Reshaping a minibinder for the copper chaperone PCu(A)C

The site on PCu(A)C, a copper chaperone from Brevundimonas, poses a mixed chemical problem. Strands rich in methionine and histidine lie beside loops bearing positive charges, prolines and exposed backbone, so a binder must cover greasy surface without leaving buried polar groups unpaired. All structures and binding outcomes here are computer predictions, not measurements.

Target sequence: MKRLFALTALSAAALALAACGQPAEKSTEAAKDAAVAPGTVQVADAWCRPTPNGAKVGGCYLTLTAGSDDRLVSVSTALAQSAEVHEMKMENGIMSMAHLHDGLPLPAGTPVELKPGGNHIMLMGLRDPLVDGRIASFTLTFEKAGPISVHAAIKQPPVVDSEE

Starting binder: DLEKLFDELIKKVKEVFKELFEEMKDVKSEFTYQDVVDFLDQFKGQSNADLKDALMQIVMIDKFQFPKHEDSIDKARERVMKLLMEYVKKQ

The two are predicted to dock like this:
Amino acid sequence: MKRLFALTALSAAALALAACGQPAEKSTEAAKDAAVAPGTVQVADAWCRPTPNGAKVGGCYLTLTAGSDDRLVSVSTALAQSAEVHEMKMENGIMSMAHLHDGLPLPAGTPVELKPGGNHIMLMGLRDPLVDGRIASFTLTFEKAGPISVHAAIKQPPVVDSEE
Amino acid sequence: DLEKLFDELIKKVKEVFKELFEEMKDVKSEFTYQDVVDFLDQFKGQSNADLKDALMQIVMIDKFQFPKHEDSIDKARERVMKLLMEYVKKQ
């Protein structure tokens, strides 16, 4: 009876048959090595600022990494009458904000940040305020990857004294 | 020095918005000049990145909230963005 537990030695022989550890490792690490699969877009760190009292405009931020060359074409949400991607640009020494009518290019494998002081998502004609601690949901539509749902945390940004 | 430059920027921005809300006084809205003042005062002593983001948010006044005033809103936005650029250059 106690020597029937020498089946653990037969399990060691099964390990000799098993380049099996490699298949398990492959499935776990392949997702991380690939970064982002072709024809998809990874959305990370999505958040929106709470709306100022009485205002009907919200600002949202996130990071996009496309697996193959793509373009963010449009933004839509039930929360607002419209949503747009805006850019901050310098033209002839003049700082301006403008709607990206042609969308936002996403070079393959390059994270594209939408962040405070830079490119961002603007929600206009908000039906209800964006409230700290809640979720803002919207859809990003990509030229190749198609529609992707985003659930952004509504939060105050941390106090930052070194962000440039 | 930097605190004085910040206070000067905020004062000038408040003046732009004060003039804008006077032009838009025909519109009854839940978004008022005092709401702008209260919002801007939250950023006293904040980083330049937070200030830029705050100003970009507050200048995007919803056209459906203030119909007939798109030109005035656009002009006020341009004035604020110019003031912000001048402030950034002085640092």

Each design is made from the parent, the best design so far. Edited residues always belong to the binder, and the residues they touch belong to the target.

The first design carries E30T and F31S in a binder loop. Glu30 forms a salt bridge with Lys56, and Phe31 rests on Gly54 and Ala55. Predicted affinity is lower. The binder shifts, Ser31 hydrogen-bonds to the backbone of Asn53 and Ala55, and Thr30 only grazes Gly54. The new bonds probably fail to repay the lost charge pair and aromatic cover.

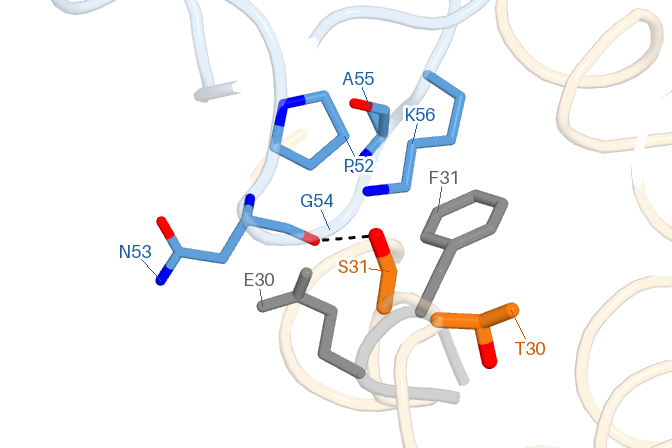
E30T and F31S beside target Asn53 to Lys56, with old side chains gray, new ones orange and target residues blue. The close-ups each come from a single predicted structure, whose polar contacts are dashed; the discussion ignores those that don't recur across predictions.

D53Y and M56L alter helix 3, where Asp53 pairs with Arg49 and hydrogen-bonds to Tyr61, and Met56 touches Met88, Met97 and Gly117. The edits are predicted to destabilize the complex greatly. No reliable binding arrangement emerges, though removing the arginine's acidic partner is a plausible cause.

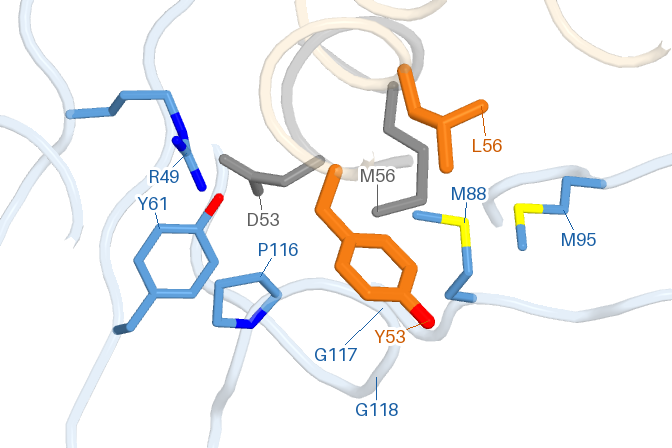
D53Y and M56L near target Arg49, Tyr61 and Met88.

F31E replaces the ring lying over Gly54 and Ala55, while D35T replaces an aspartate hydrogen-bonded to Asn53. Predicted affinity is far lower, and the binder's placement is uncertain. Glutamate may be a poor cover for these small, uncharged residues.

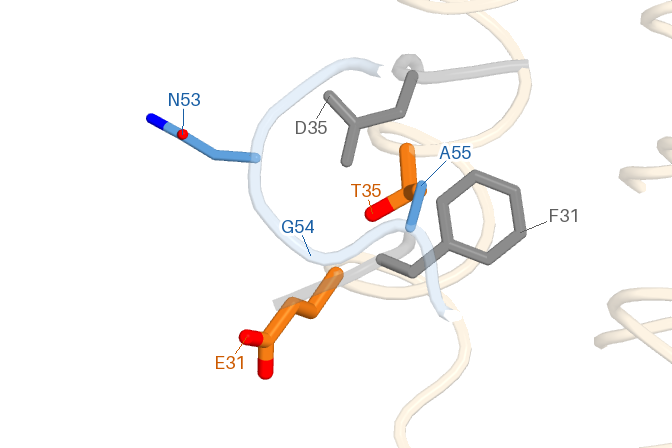
F31E and D35T beside target Asn53, Gly54 and Ala55.

The next design combines D35Y, F39I and F64L, at positions touching Asn53, Pro52 and Gln81, respectively. It is predicted to diminish binding sharply. With several contacts altered and no trustworthy structure, the cause remains open.

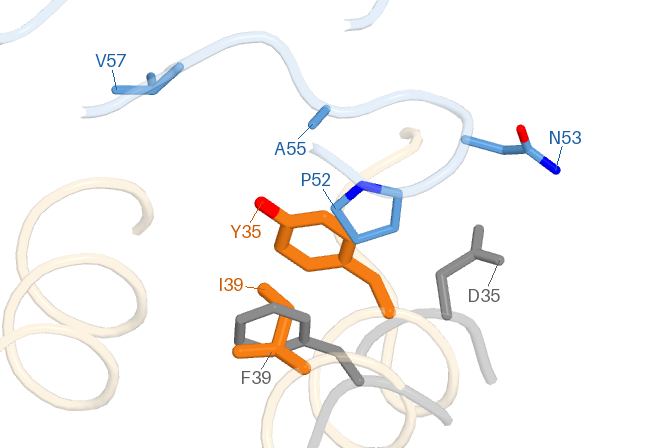
D35Y and F39I near target Pro52 and Asn53.

F39L, N48K and D53V come together. Phe39 lies against Pro52, Asn48 has no lasting contact, and Asp53 engages Arg49 and Tyr61. Predicted affinity is much lower, with no dependable geometry to inspect. Valine cannot form a salt bridge, which again casts suspicion on position 53.

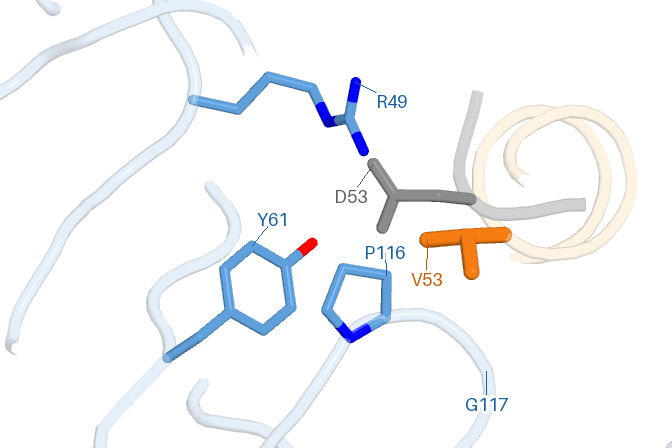
D53V beside target Arg49, Tyr61 and Pro116.

E30R reverses the charge facing Lys56, N48I changes a noncontacting residue, and Q57D shortens a glutamine that hydrogen-bonds to Arg49 and touches Pro52. Together they are predicted to destabilize the complex severely. The new contacts are unresolved, but repulsion between binder Arg30 and target Lys56 could contribute.

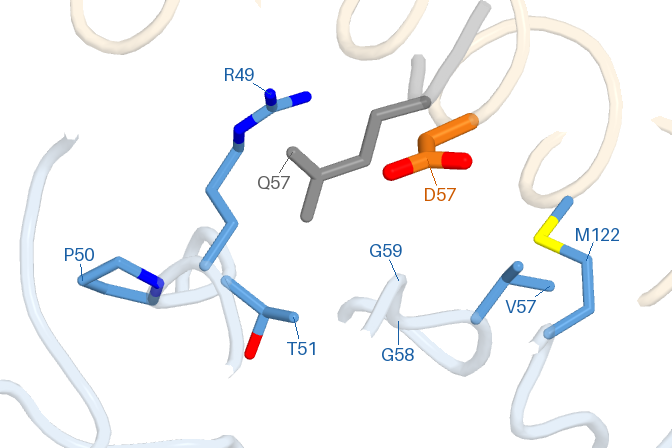
Q57D among target Arg49, Val57 and Gly58.

F31W enlarges the ring on Gly54 and Ala55, and Q65F replaces an amide bonded to the backbone of Gly54 and Lys56. This design has far lower predicted affinity and no settled placement. Phenylalanine cannot supply those hydrogen bonds, and tryptophan may crowd the loop. The starting binder remains the parent.

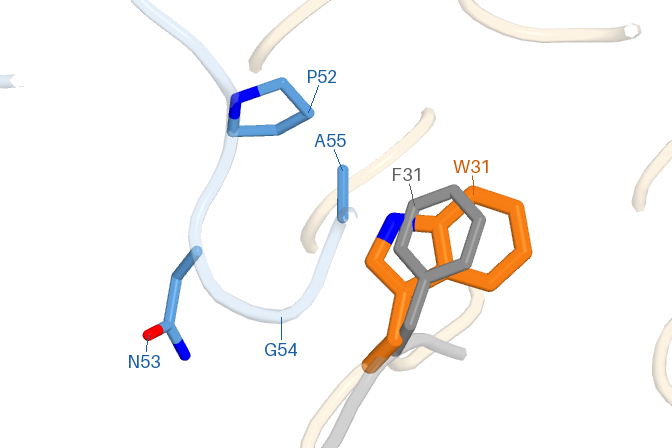
F31W beside target Pro52 to Ala55.

L2S, D35N and M56Y span three helices. Leu2 makes no steady contact, Asp35 hydrogen-bonds to Asn53, and Met56 meets Met88, Met97 and Gly117. The combination is predicted to boost binding strongly, and it becomes the parent. In a shifted arrangement, Tyr56 lies against Met88, Pro116 and Gly117, Asn35 touches Asn53 without the hydrogen bond, and binder Met60 reaches target Val57 and His120. A broad, rigid ring may seat helix 3 better than a flexible methionine, although the tyrosine's share cannot be separated from those of the other edits.

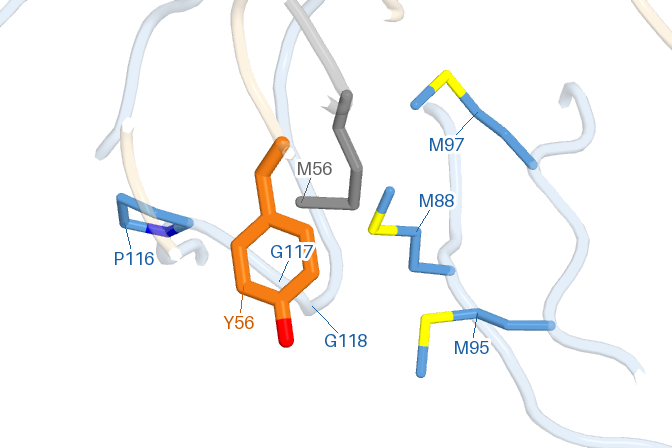
M56Y near target Met88, Pro116 and Gly117.

On this parent, F31H and F39V replace the phenylalanines covering Gly54, Ala55 and Pro52. Predicted affinity is far lower, and the complex cannot be modelled with confidence. This target loop may need larger nonpolar faces than histidine and valine offer.

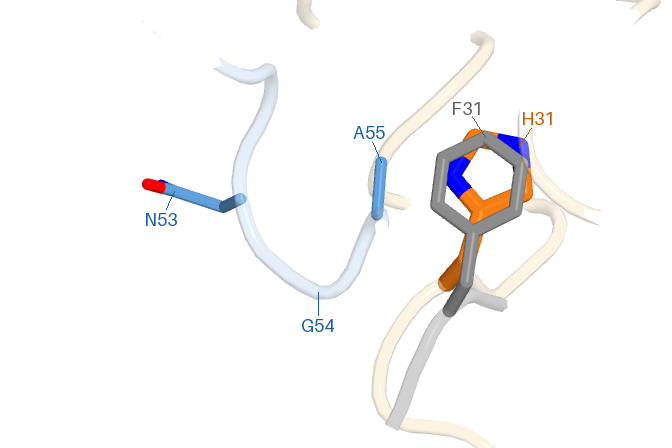
F31H, overlaid on the parent's pose, beside target Asn53, Gly54 and Ala55.

S47H, D53A and M85R change a noncontacting loop serine, the aspartate paired with Arg49, and a helix 4 methionine touching Met90. They are predicted to diminish binding greatly. No clear structure results, but losing the salt bridge and bringing a charge to a greasy contact could both be costly.

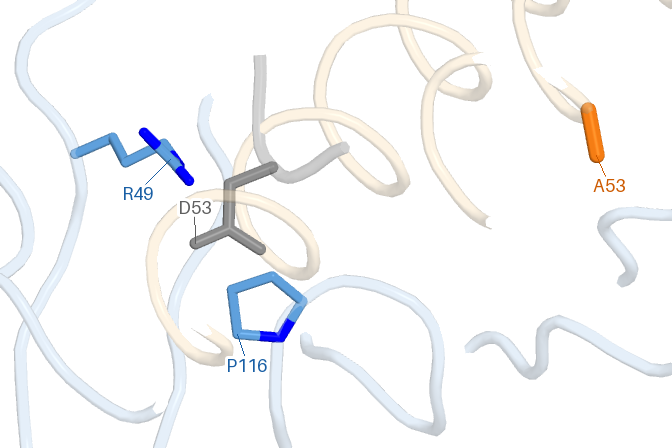
D53A, overlaid on the parent's pose, near target Arg49 and Pro116.

K52L and Q65N both fall in helix 3. Lys52 only brushes Glu164, whereas Gln65 bonds to the backbone of Gly54 and Lys56. The result is much lower predicted affinity. Leu52 finds Met88 and Met95, but Asn65 bonds only to Gly54, and the binder moves, losing the salt bridges made by its Glu30 and Asp53. The shorter amide may lack the necessary reach, and contacts gained elsewhere apparently do not compensate.

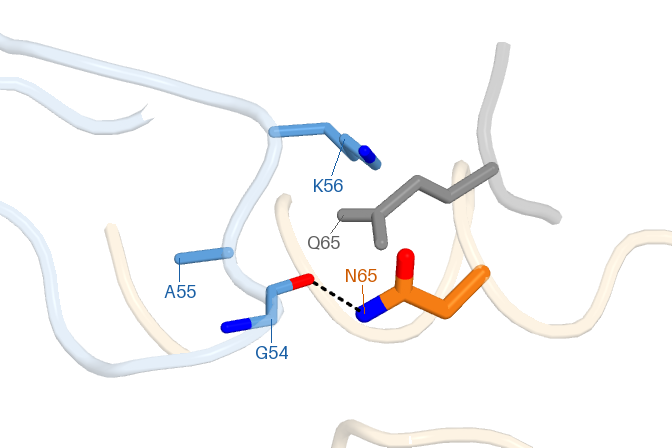
Q65N beside target Gly54, Ala55 and Lys56.

D7E changes a helix 1 residue with no steady contact, while Q57L replaces a glutamine hydrogen-bonded to Arg49 and the Pro50 backbone. The pair is predicted to stabilize the complex greatly, and both edits carry forward. Leu57 nestles against Pro52, Val57 and Gly58. As the binder resettles, its Phe39 and Phe43 come against target Arg49. Leucine is the likelier contributor, though it is not tested alone: this spot seems to reward a compact nonpolar fit more than hydrogen bonds, which must compete with water.

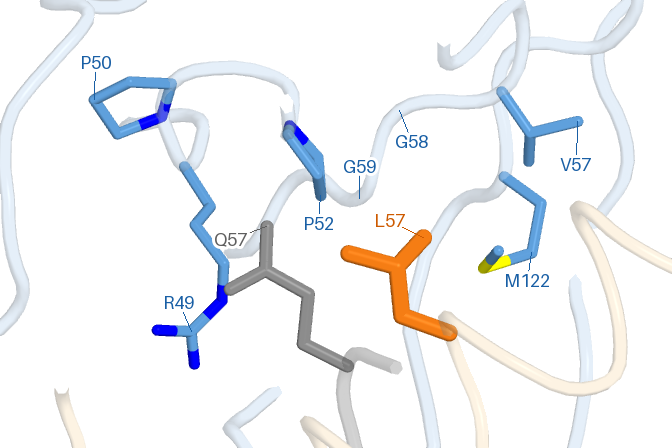
Q57L among target Arg49, Pro52, Val57 and Gly58.

N48H, L57Y and Q65E follow. Asn48 has no regular partner, Leu57 sits on Pro52, Val57 and Gly58, and Gln65 holds the loop backbone. Predicted affinity is far lower. Tyr57 keeps the leucine's contacts, adds Met122 and bonds to the Val57 backbone, but Glu65 loses the bonds to Gly54 and Lys56. Charged glutamate cannot donate hydrogen bonds, which may explain the loss, though the tyrosine's bulk could also matter.

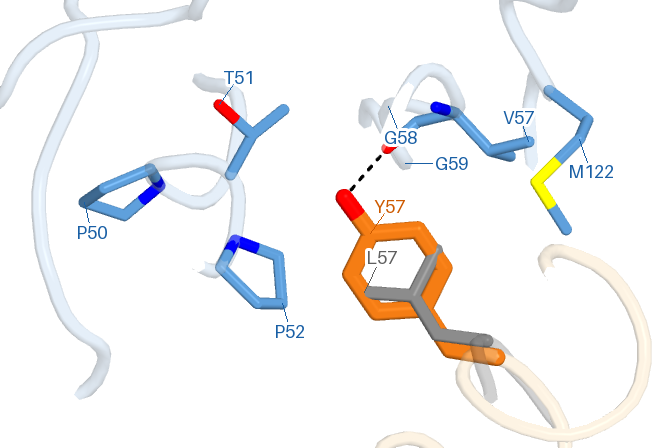
L57Y near target Pro52, Val57, Gly58 and Met122.

Another design carries A49S, D53L and R77L. Ala49 skims Pro116 and Gly117, Asp53 bonds to Arg49 and Tyr61, and Arg77 leans on Met97. These edits are predicted to destabilize the complex substantially. Ser49 touches Pro116, Leu53 meets Tyr61, Pro116 and His120, and Leu77 spans Met95 and Met97. Extra packing probably cannot replace the aspartate's salt bridge and hydrogen bond, consistent with the other replacements at position 53.

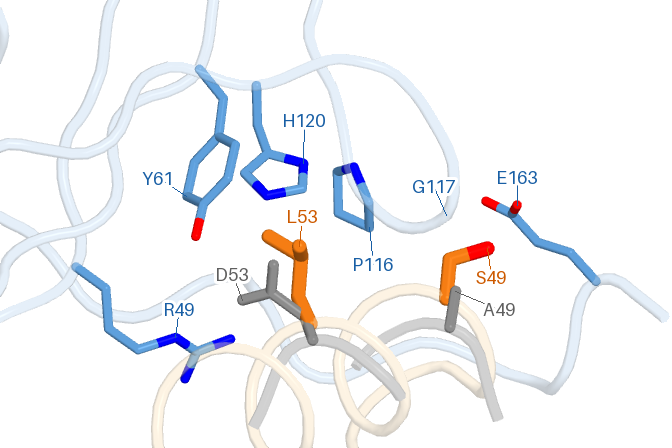
D53L and A49S near target Arg49, Tyr61, Pro116 and His120.

E30D shortens the acid paired with Lys56, and K52L replaces a lysine that now lies along Met88, Met95 and Gly117. They are predicted to diminish binding steeply. Asp30 loses the salt bridge, and Leu52 retains only Met95. Length may matter at both positions: a charge must reach its partner, and lysine's long carbon stem can serve as packing surface.

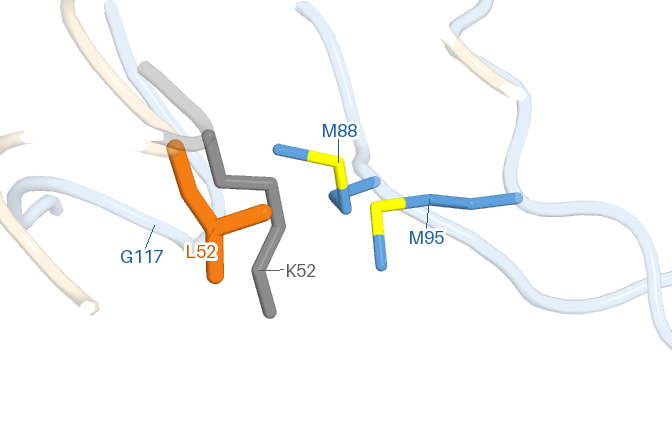
K52L beside target Met88, Met95 and Gly117.

L9F, D50E and L57Q change a noncontacting leucine, an aspartate that pairs with Arg49 and touches Pro157, and the leucine on Pro52, Val57 and Gly58. Predicted affinity is much lower. Glu50 merely grazes Val160, Gln57 rests on Arg49 and Pro52, and the shifted binder's Phe39 and Phe43 leave target Arg49. This fits a preference for leucine at 57, although the broken salt bridge may matter as much.

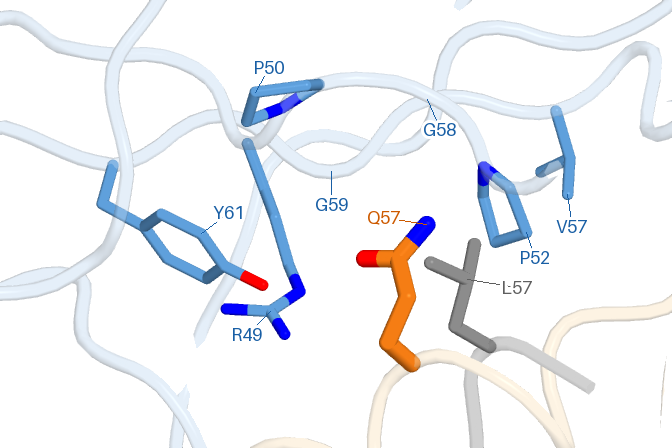
L57Q among target Arg49, Pro52, Val57 and Gly58.

The best design overall carries L2S, D7E, D35N, M56Y and Q57L. Its predicted affinity is far higher than the starting binder's, and its interface is modelled with confidence.

Final binder: DSEKLFEELIKKVKEVFKELFEEMKDVKSEFTYQNVVDFLDQFKGQSNADLKDALYLIVMIDKFQFPKHEDSIDKARERVMKLLMEYVKKQ

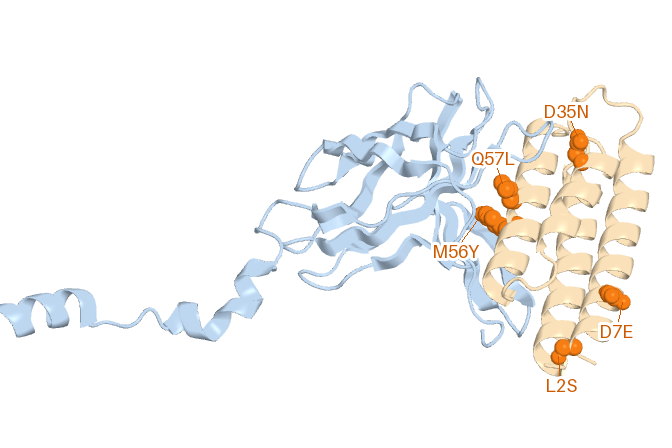
The final complex, with the target pale blue, the binder pale orange and side chains that differ from the start as orange spheres.

The predictions favor a binder whose helix 3 presents an aromatic ring at 56 and a compact hydrophobic side chain at 57. In the final model, binder Tyr56 hydrogen-bonds to target His86 amid Met88, Met97, His120 and Met122, while binder Leu57 covers Pro52, Val57 and Gly58. The binder's Met60, Ile61, Phe64 and Lys52 stem extend this surface, and its phenylalanines at 31, 39 and 43 cover the target from Arg49 to Ala55.

Around that core, the predictions favor polar groups of matching length: aspartates at 50 and 53 for target Arg49, glutamate at 30 for target Lys56, and glutamine at 65 for the loop backbone. They disfavor trading these anchors for extra packing, changing their reach, or replacing the rings at 31 and 39. Because every design combines edits, each single-position preference remains an inference.